User: The target is a DUF971 domain-containing protein from Paraburkholderia: MNSPRHIEVDQRARTLTLHWPDGATQRIAHRLLRQICPCSECKRHRLEGAEPVVPDDIAVLEIHPAGYGAQLRFSDGHERGIFPWAFLERLQAGDGHIDVRGEPKQ
The starting binder is a nanobody: EVQLVESGGGLVQPGGSLRLSCVGSGRSNWYIFVGWYRQAPGQEPEFLARILVDGSTNYADSVKGRFTISRDLAKSTVYLQMDYLKPEDTAVYYCNALDLINLEDAWGQGTQVTVSS

Structure prediction before any mutation:
């Protein structure tokens, strides 16, 4: 499993910055993270055809690493989502043609 | 299951234009991003462009200024406008998406673009 060496939360710029072991730096907007939250409640709403209501000034307030990913707590009170490291890594541009990340091929 | 279907490929002369379409089987907000790759014979696949659910875009340096990605949310369709096409743009073009339902990649079957005089 590939996980960040370091994570920075910038509440003023509304960005989450992940520093990967290979030296890559990834910046993700807090609003995008809230919009794509993978928790079961958010998934249910998407399947029902609901658009998420994401405040323009949404911010990530806390990060709680949890082994395979990080739980994020947002300023709207939403804290149900654990964002897997593989999911966040897949958001980097230009790496979508590879089948599996983190598992060795024999 | 999420499915993607490409269309709009064909034969075009150098300097010409084509617009590719990628139609998704789900709603637009089911996709974190939708983007395009191409693969020429004997070469590795190359990333071209993507559009994220928030509307932001990324382009490979090799196609900036010639290719434009856009979307029609109501039709769950993403477009790749390709201008000033060159013989080296000849390839199979693939649509790719990352869905929020299963957190998995989806790929279309590809559409051939041939640029030849």
């Amino acid at each position: 499993m590939n996980s960040p060496r370091h994570i920075e939360v910038d509440q003023r710029a509304r960005t989450l910055t992940l520093h990967w072991p290979d030296g890559a730096t990834q910046r993700i907007a807090h609003r995008l993270l809230r919009q794509i939250c993978p928790c079961s409640e958010c998934k249910r709403h998407r399947l029902e055809g609901a658009e998420p209501v994401v405040p323009d000034d949404i911010a990530v307030l806390e990060i709680h690493p949890a082994g395979y990913g990080a739980q994020l707590r947002f300023s709207d009170g939403h804290e149900r989502g654990i964002f897997p490291w593989a999911f966040l890594e897949r958001l980097q541009a230009g790496d979508g043609h590879i089948d599996v990340r983190g598992e060795p091929k024999q | 299951e999420v499915q993607l279907v490409e269309s709009g490929g064909g034969l075009v002369q150098p300097g010409g234009s084509l617009r590719l379409s990628c139609v998704g089987s789900g709603r637009s907000n089911w996709y974190i991003f939708v983007g395009w790759y191409r693969q020429a014979p004997g070469q590795e696949p190359e990333f071209l462009a993507r559009i994220l659910v928030d509307g932001s875009t990324n382009y490979a340096d090799s196609v900036k200024g010639r290719f434009t990605i856009s979307r029609d949310l109501a039709k769950s369709t993403v477009y790749l406008q390709m201008d000033y096409l060159k013989p080296e743009d000849t390839a199979v073009y693939y649509c790719n998406a990352l869905d929020l339902i299963n957190l998995e990649d989806a790929w279309g079957q590809g559409t051939q673009v041939t640029v030849s005089s």
Where do they meet?

Model: The nanobody covers a largely helical patch, including the target's Leu32, Ile36, Arg46, Leu47, Phe87, Arg90 and Leu91, plus neighbouring loops. Numbering runs sequentially along each chain, without an antibody scheme. All structures and binding effects here are computed, not measured.

User: If the binder carries N29F and L103E, does binding get stronger?

Model: No, it is predicted to weaken. In CDR3, Glu103 forms a salt bridge with the target's Lys43 and keeps leucine's contact with Phe87, but loses Pro38. Phe29 in CDR1 finds no steady partner. The pose shifts, and the binder's Phe33 and Asn96 lose the target's Arg90, which may outweigh the new bridge.

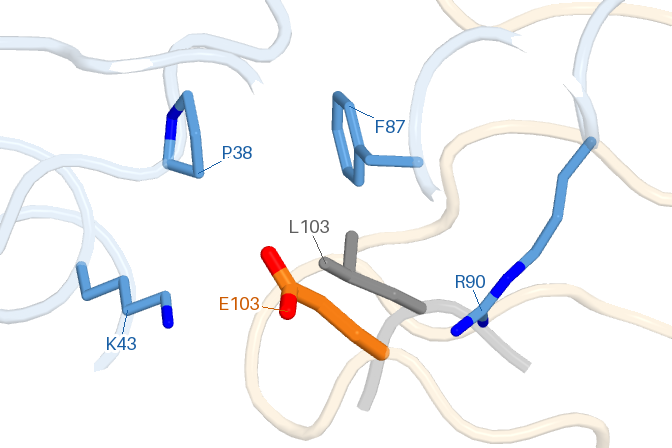
L103E near the target's Pro38, Lys43, Phe87 and Arg90, with the old side chain gray, the new one orange and target residues blue. The close-ups each come from a single predicted structure, whose polar contacts are dashed; only those that persist from model to model count as bonds in the text.

User: What is the expected effect of R27G with V53I?

Model: It is expected to diminish binding. The larger Ile53 in CDR2 rests against the target's Gln35 and Pro52, while position 27 in CDR1 only grazes the target either way. The pose shifts, but the contacts don't explain the decline.

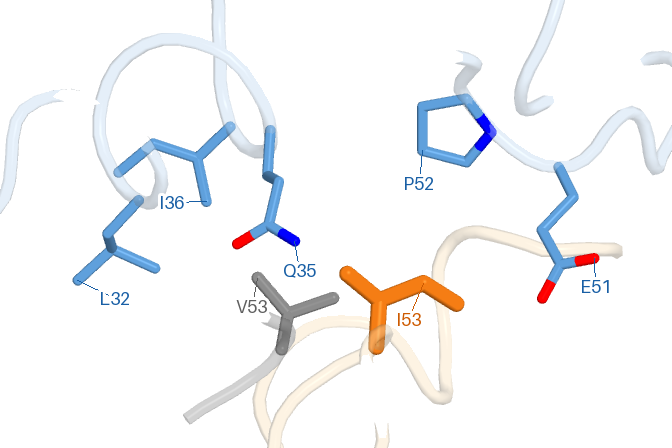
V53I near the target's Leu32, Gln35, Ile36, Glu51 and Pro52.

User: Which way does affinity move with R27H, W30D, R50Q and L98E?

Model: Sharply downward in the prediction, with no reliable pose. Of the replaced residues, only CDR2's Arg50 has firm contacts, hydrogen-bonding to the target's Leu91 backbone and lying against Ala93. A shorter glutamine may not reach, though any of the four could be responsible.

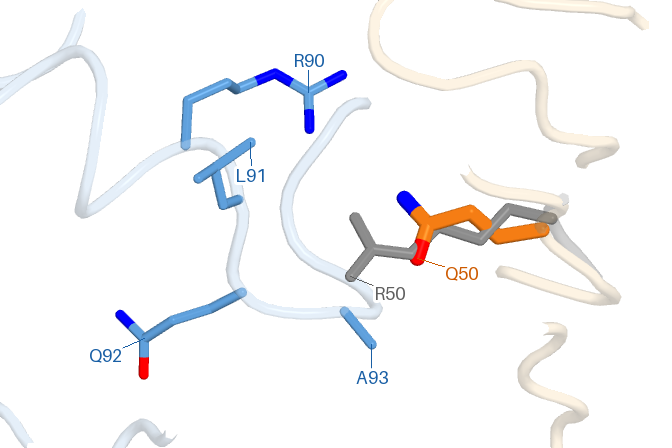
R50Q laid onto the baseline pose, near the target's Arg90, Leu91, Gln92 and Ala93.

User: V53I with N58D: good idea or bad idea?

Model: Good idea: predicted affinity rises, and this variant becomes the baseline. Ile53 brushes the target's Leu32, Gln35 and Ile36 as valine does, and CDR2's Asp58 keeps asparagine's contact with Ala93. Some contacts with the target's Arg90 and Pro38 disappear, so the gain has no evident structural explanation.

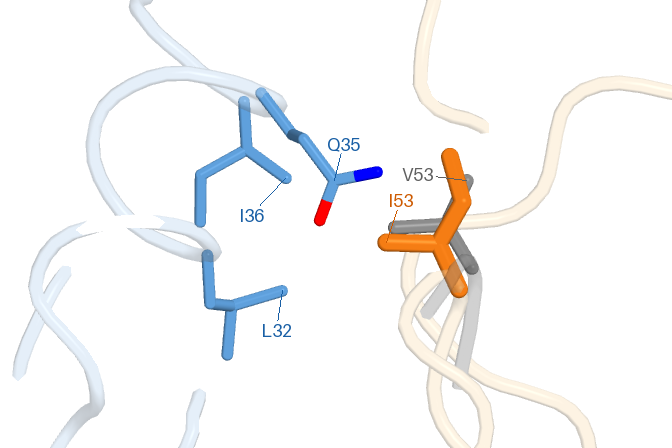
V53I near the target's Leu32, Gln35 and Ile36.

User: Are W30I, L52V, I53T and D105E a help, a hindrance or neither?

Model: A major hindrance, by prediction. Ile30 loses tryptophan's packing on the target's Glu51 and Pro52, Val52 settles against Leu32, and Thr53 stays peripheral. CDR3's Glu105 touches the target's Ile98 and gives up aspartate's salt bridge to Arg90, suggesting that charge alone doesn't secure that pairing.

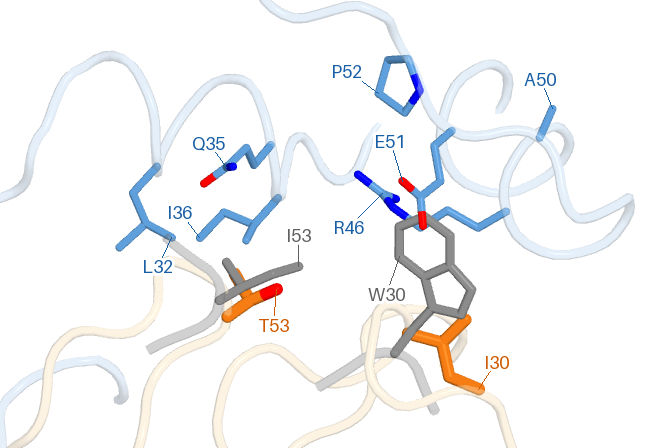
W30I and I53T near the target's Leu32, Gln35, Ile36, Arg46, Glu51 and Pro52.

User: Would D54Y with I101L strengthen binding?

Model: No, modelled binding weakens greatly, and no dependable pose emerges. In the baseline, CDR2's Asp54 lies against the target's Leu32, and CDR3's Ile101 against Leu47. Tyrosine's bulk or leucine's different branching might fit poorly.

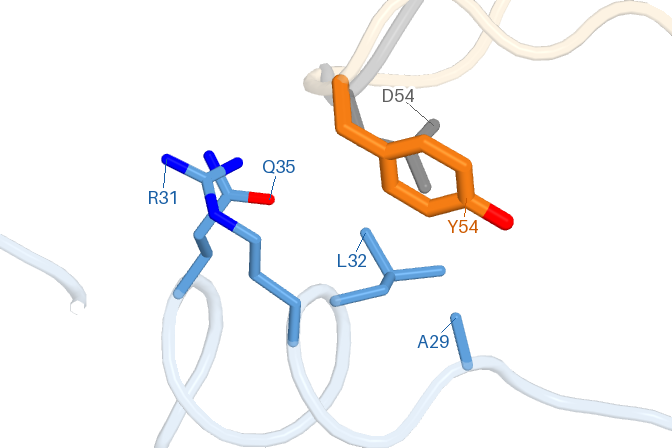
D54Y laid onto the baseline pose, near the target's Ala29, Arg31, Leu32 and Gln35.

User: What should I expect from I53V with D105H?

Model: Expect greatly diminished binding. Val53 makes the same glancing contacts as isoleucine. His105 meets the target's Ile98 and has no negative charge to pair with Arg90, making it the likelier cause.

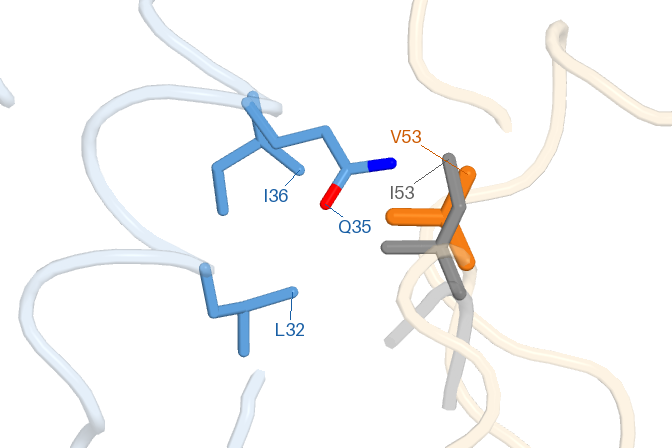
I53V near the target's Leu32, Gln35 and Ile36.

User: Where does affinity go with I53G and D58N?

Model: Far downward, as modelled. Gly53 no longer reaches the target's Ile36, and Asn58 lets go of Ala93. The pose shifts, costing the binder's Arg50 its hold on the target's Leu91 and Ala93. Glycine may loosen CDR2, but its effect isn't isolated.

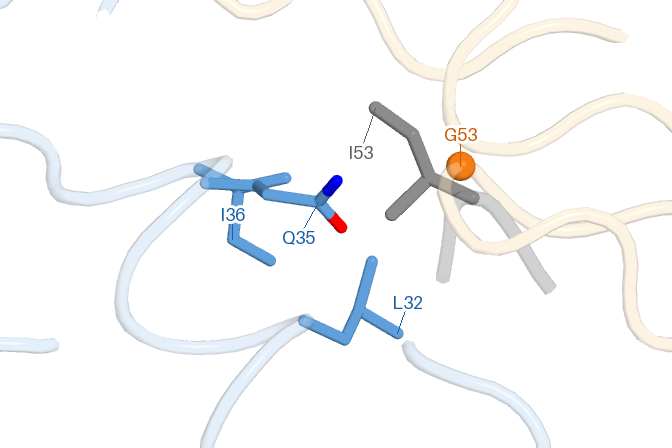
I53G near the target's Leu32, Gln35 and Ile36.

User: Good or bad idea: L52V with L98F?

Model: Good idea: computed affinity rises, and both mutations join the baseline. Val52 packs against the target's Leu32, which leucine only skims. CDR3's Phe98 keeps the contact with the target's Arg90 and adds Phe87, plausibly because a flat ring suits both arginine and aromatic neighbours. The binder's Phe33 also gains contact with the target's Arg90 and Leu91.

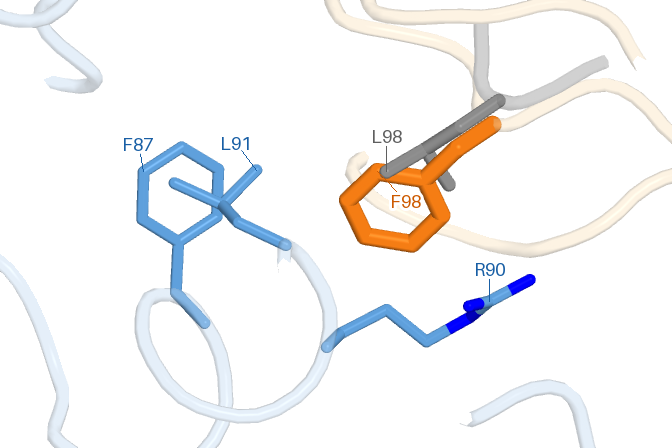
L98F near the target's Phe87, Arg90 and Leu91.

User: What is your verdict on D58V with D105G?

Model: A large predicted hindrance. Val58 loses the target's Ala93, and Gly105 has no side chain to bridge to Arg90. The binder's Arg50 also releases the target's Leu91 and Ala93, so two polar anchors go together.

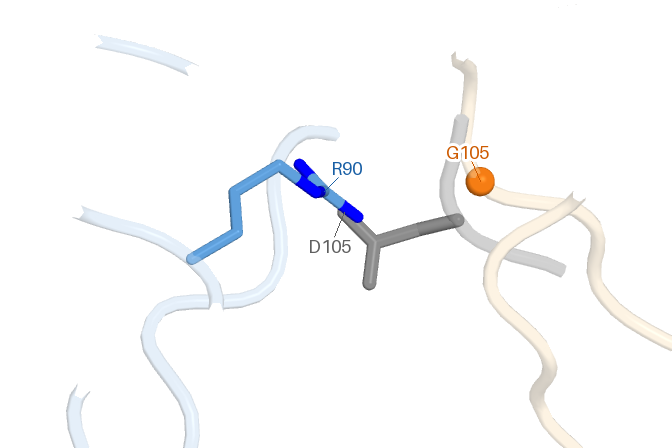
D105G near the target's Arg90.

User: With I32Y, I53R, L100S and L103I, does binding get stronger?

Model: No, it is predicted to be far weaker, without a trustworthy pose. In the baseline, the binder's Ile32, Leu100 and Leu103 together cover the target's Ile36, Phe87 and Leu91, while Ile53 meets Gln35. Changing size and polarity at once probably spoils this largely hydrophobic fit.

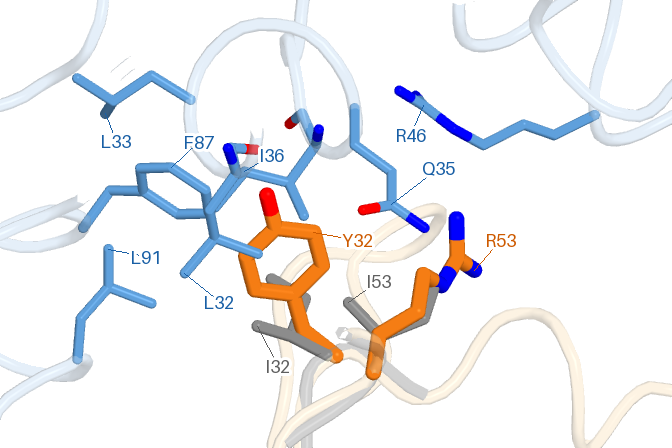
I32Y and I53R laid onto the baseline pose, near the target's Leu32, Gln35, Ile36, Phe87 and Leu91.

User: What effect is expected from S28A, W30N, I32A and L103E?

Model: They are expected to enhance binding, and all four enter the baseline. Glu103 adds a salt bridge to the target's Lys43 while retaining Phe87. CDR1 actually gives up contacts: Asn30 loses tryptophan's hydrogen bond and packing at the target's Arg46, Ala32 only grazes Ile36 and Leu91, and position 28 remains unengaged. L103E also appears in a weaker variant, so its value may depend on its surroundings.

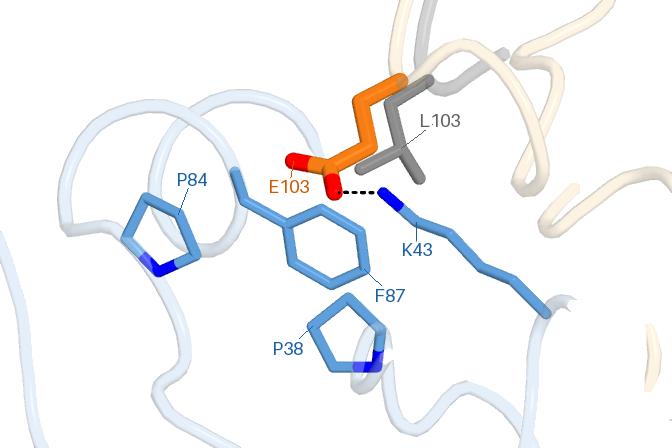
L103E near the target's Pro38, Lys43, Pro84 and Phe87.

User: Which direction does affinity take with N29G, F33L, L100Y and D105S?

Model: Steeply downward in the model, which finds no convincing pose. The replaced residues supply a hydrogen bond to the target's Glu51, packing on Ile36, Arg46, Phe87 and Leu91, and the Arg90 salt bridge. With so much disturbed, no single mutation can be blamed.

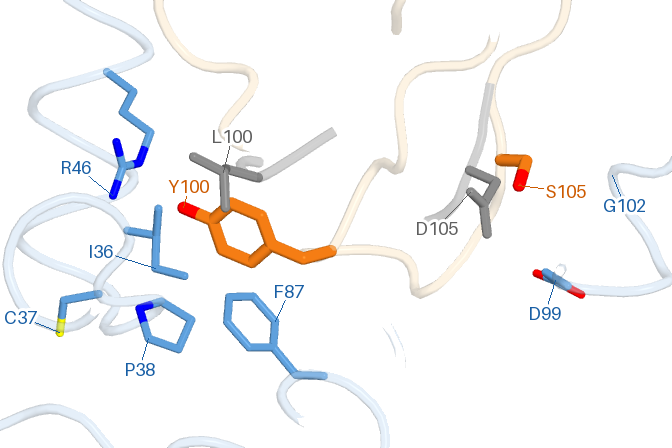
L100Y and D105S laid onto the baseline pose, near the target's Ile36, Pro38, Arg46 and Phe87.

User: Is F33Y with D105N a good idea?

Model: Bad idea: predicted binding drops heavily. Tyr33 leaves the target's Arg90 and Leu91 to hydrogen-bond with the Gln92 backbone. Neutral Asn105 trades the salt bridge for a hydrogen bond to the target's Arg90 backbone. The pose shifts, and the new bonds apparently fail to compensate.

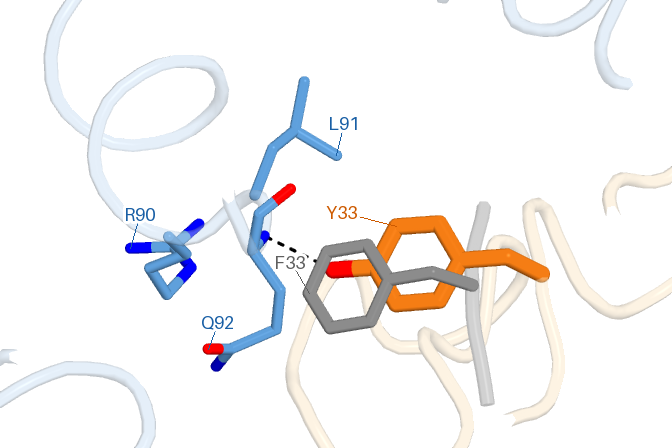
F33Y near the target's Arg90, Leu91 and Gln92.

User: Do A32G and D105M help or hinder?

Model: They are predicted to hinder severely. Gly32 loses a faint contact with the target's Leu91, and uncharged Met105 abandons Arg90 for Gly94. In the shifted pose, the binder's Phe33 leaves that arginine too.

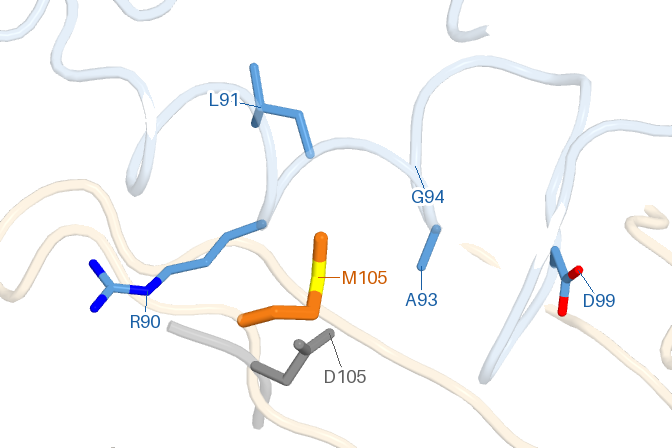
D105M near the target's Arg90, Leu91, Ala93, Gly94 and Asp99.

User: If the binder carries D54I and F98L, does it bind more tightly?

Model: No, the model has it binding much more weakly. Ile54 adds the target's Arg31 and Gln35 to its Leu32 contact, while Leu98 keeps Arg90 but loses Phe87. The binder's Phe33 and Asn96 also lose the target's Arg90, so extra packing at the edge may come at the centre's expense.

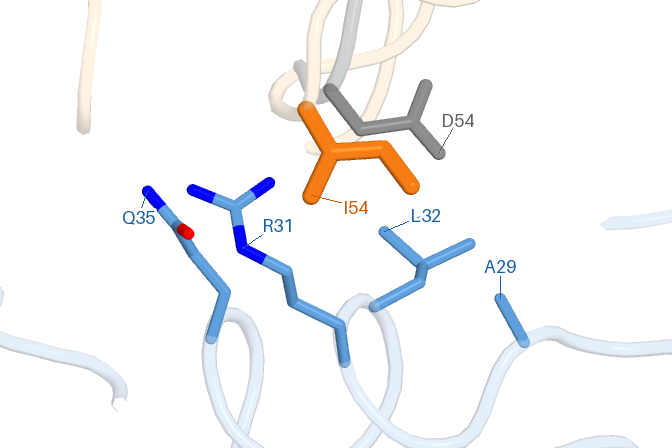
D54I near the target's Ala29, Arg31, Leu32 and Gln35.

User: What is the expected effect of D58Y with L100I?

Model: Binding is expected to diminish greatly. Tyr58 still touches the target's Ala93, while Ile100 keeps Ile36 and Arg46 but misses Phe87. The binder's Arg50 loses its backbone hydrogen bond and approaches the target's Arg90, where like charges probably repel.

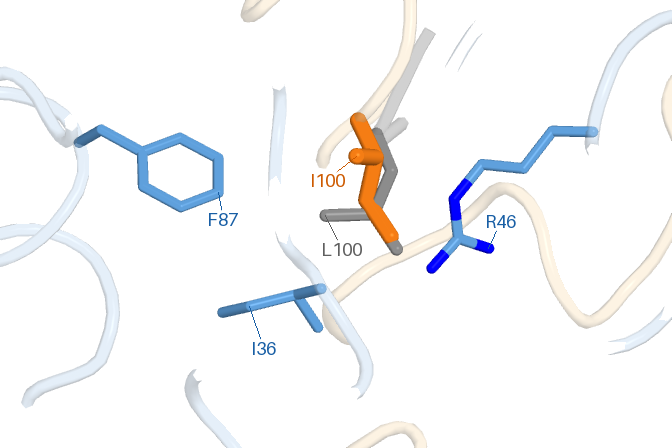
L100I near the target's Ile36, Arg46 and Phe87.

User: How does affinity move with F33Y and F98M?

Model: Downward, according to the prediction. Tyr33 exchanges packing on the target's Arg90 and Leu91 for a hydrogen bond to the Arg90 backbone. Met98 retains the target's Phe87 and Arg90 and adds Leu91, but the binder's Asn96 loses its bond to Arg90. Both weaker Tyr33 variants sacrifice packing, hinting that the hydroxyl is unwelcome.

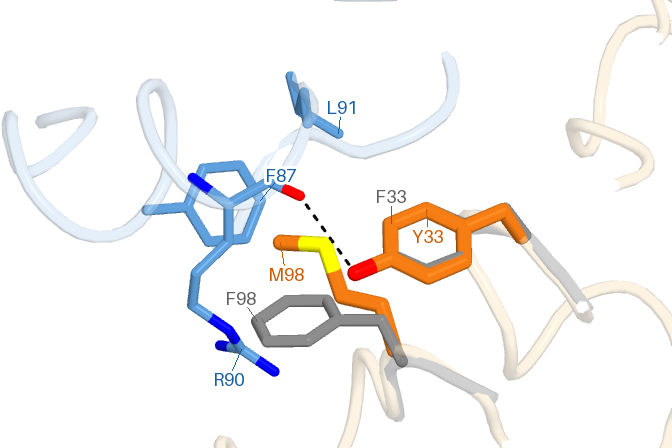
F98M and F33Y near the target's Phe87, Arg90 and Leu91.

User: N29S, D58N, F98L and E103L: good idea or bad?

Model: Neither, really: predicted binding holds about steady, and the baseline stays. Ser29 keeps the hydrogen bond to the target's Glu51 and adds Pro52, Asn58 keeps Ala93, and Leu98 holds both Phe87 and Arg90 here. Leu103 swaps the bridge to the target's Lys43 for packing on Pro38 and Pro84, perhaps an even trade.

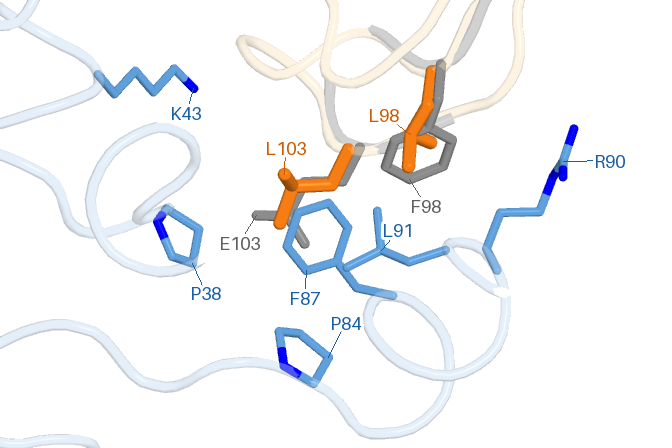
E103L and F98L near the target's Pro38, Lys43, Pro84, Phe87, Arg90 and Leu91.

User: Which design comes out best overall?

Model: The one carrying S28A, W30N, I32A, L52V, V53I, N58D, L98F and L103E, predicted to bind far better than the start, with a confidently modelled interface: EVQLVESGGGLVQPGGSLRLSCVGSGRANNYAFVGWYRQAPGQEPEFLARIVIDGSTDYADSVKGRFTISRDLAKSTVYLQMDYLKPEDTAVYYCNAFDLINEEDAWGQGTQVTVSS

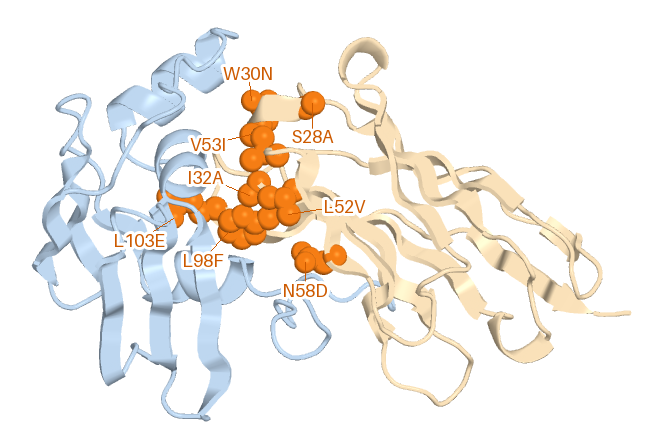
The final complex, with the target pale blue, the binder pale orange and side chains that differ from the start as orange spheres.

User: What does this target want from a binder?

Model: The predictions favor surrounding the target's Arg90 with the binder's Asp105 for a salt bridge, Asn96 for a hydrogen bond, and Phe33 and Phe98 for packing. Every variant replacing Asp105 fares far worse, even with glutamate, although each carries other mutations.

They also favor hydrophobic side chains at binder positions 98, 100 and 101, covering the target's Ile36, Arg46, Leu47 and Phe87, and Val52 against its Leu32. The binder's Arg50 should reach the target's Leu91 backbone, with a small polar residue at 58 beside Ala93. There is some latitude: in suitable combinations, position 98 accepts leucine, and position 103 takes either glutamate for the target's Lys43 or leucine for its nearby prolines.

With the caution that no mutation is tested alone, the predictions argue against tyrosine at 33, glycine at 53, bulky or hydrophobic replacements at 54 and 58, and replacing Leu100 or Asp105.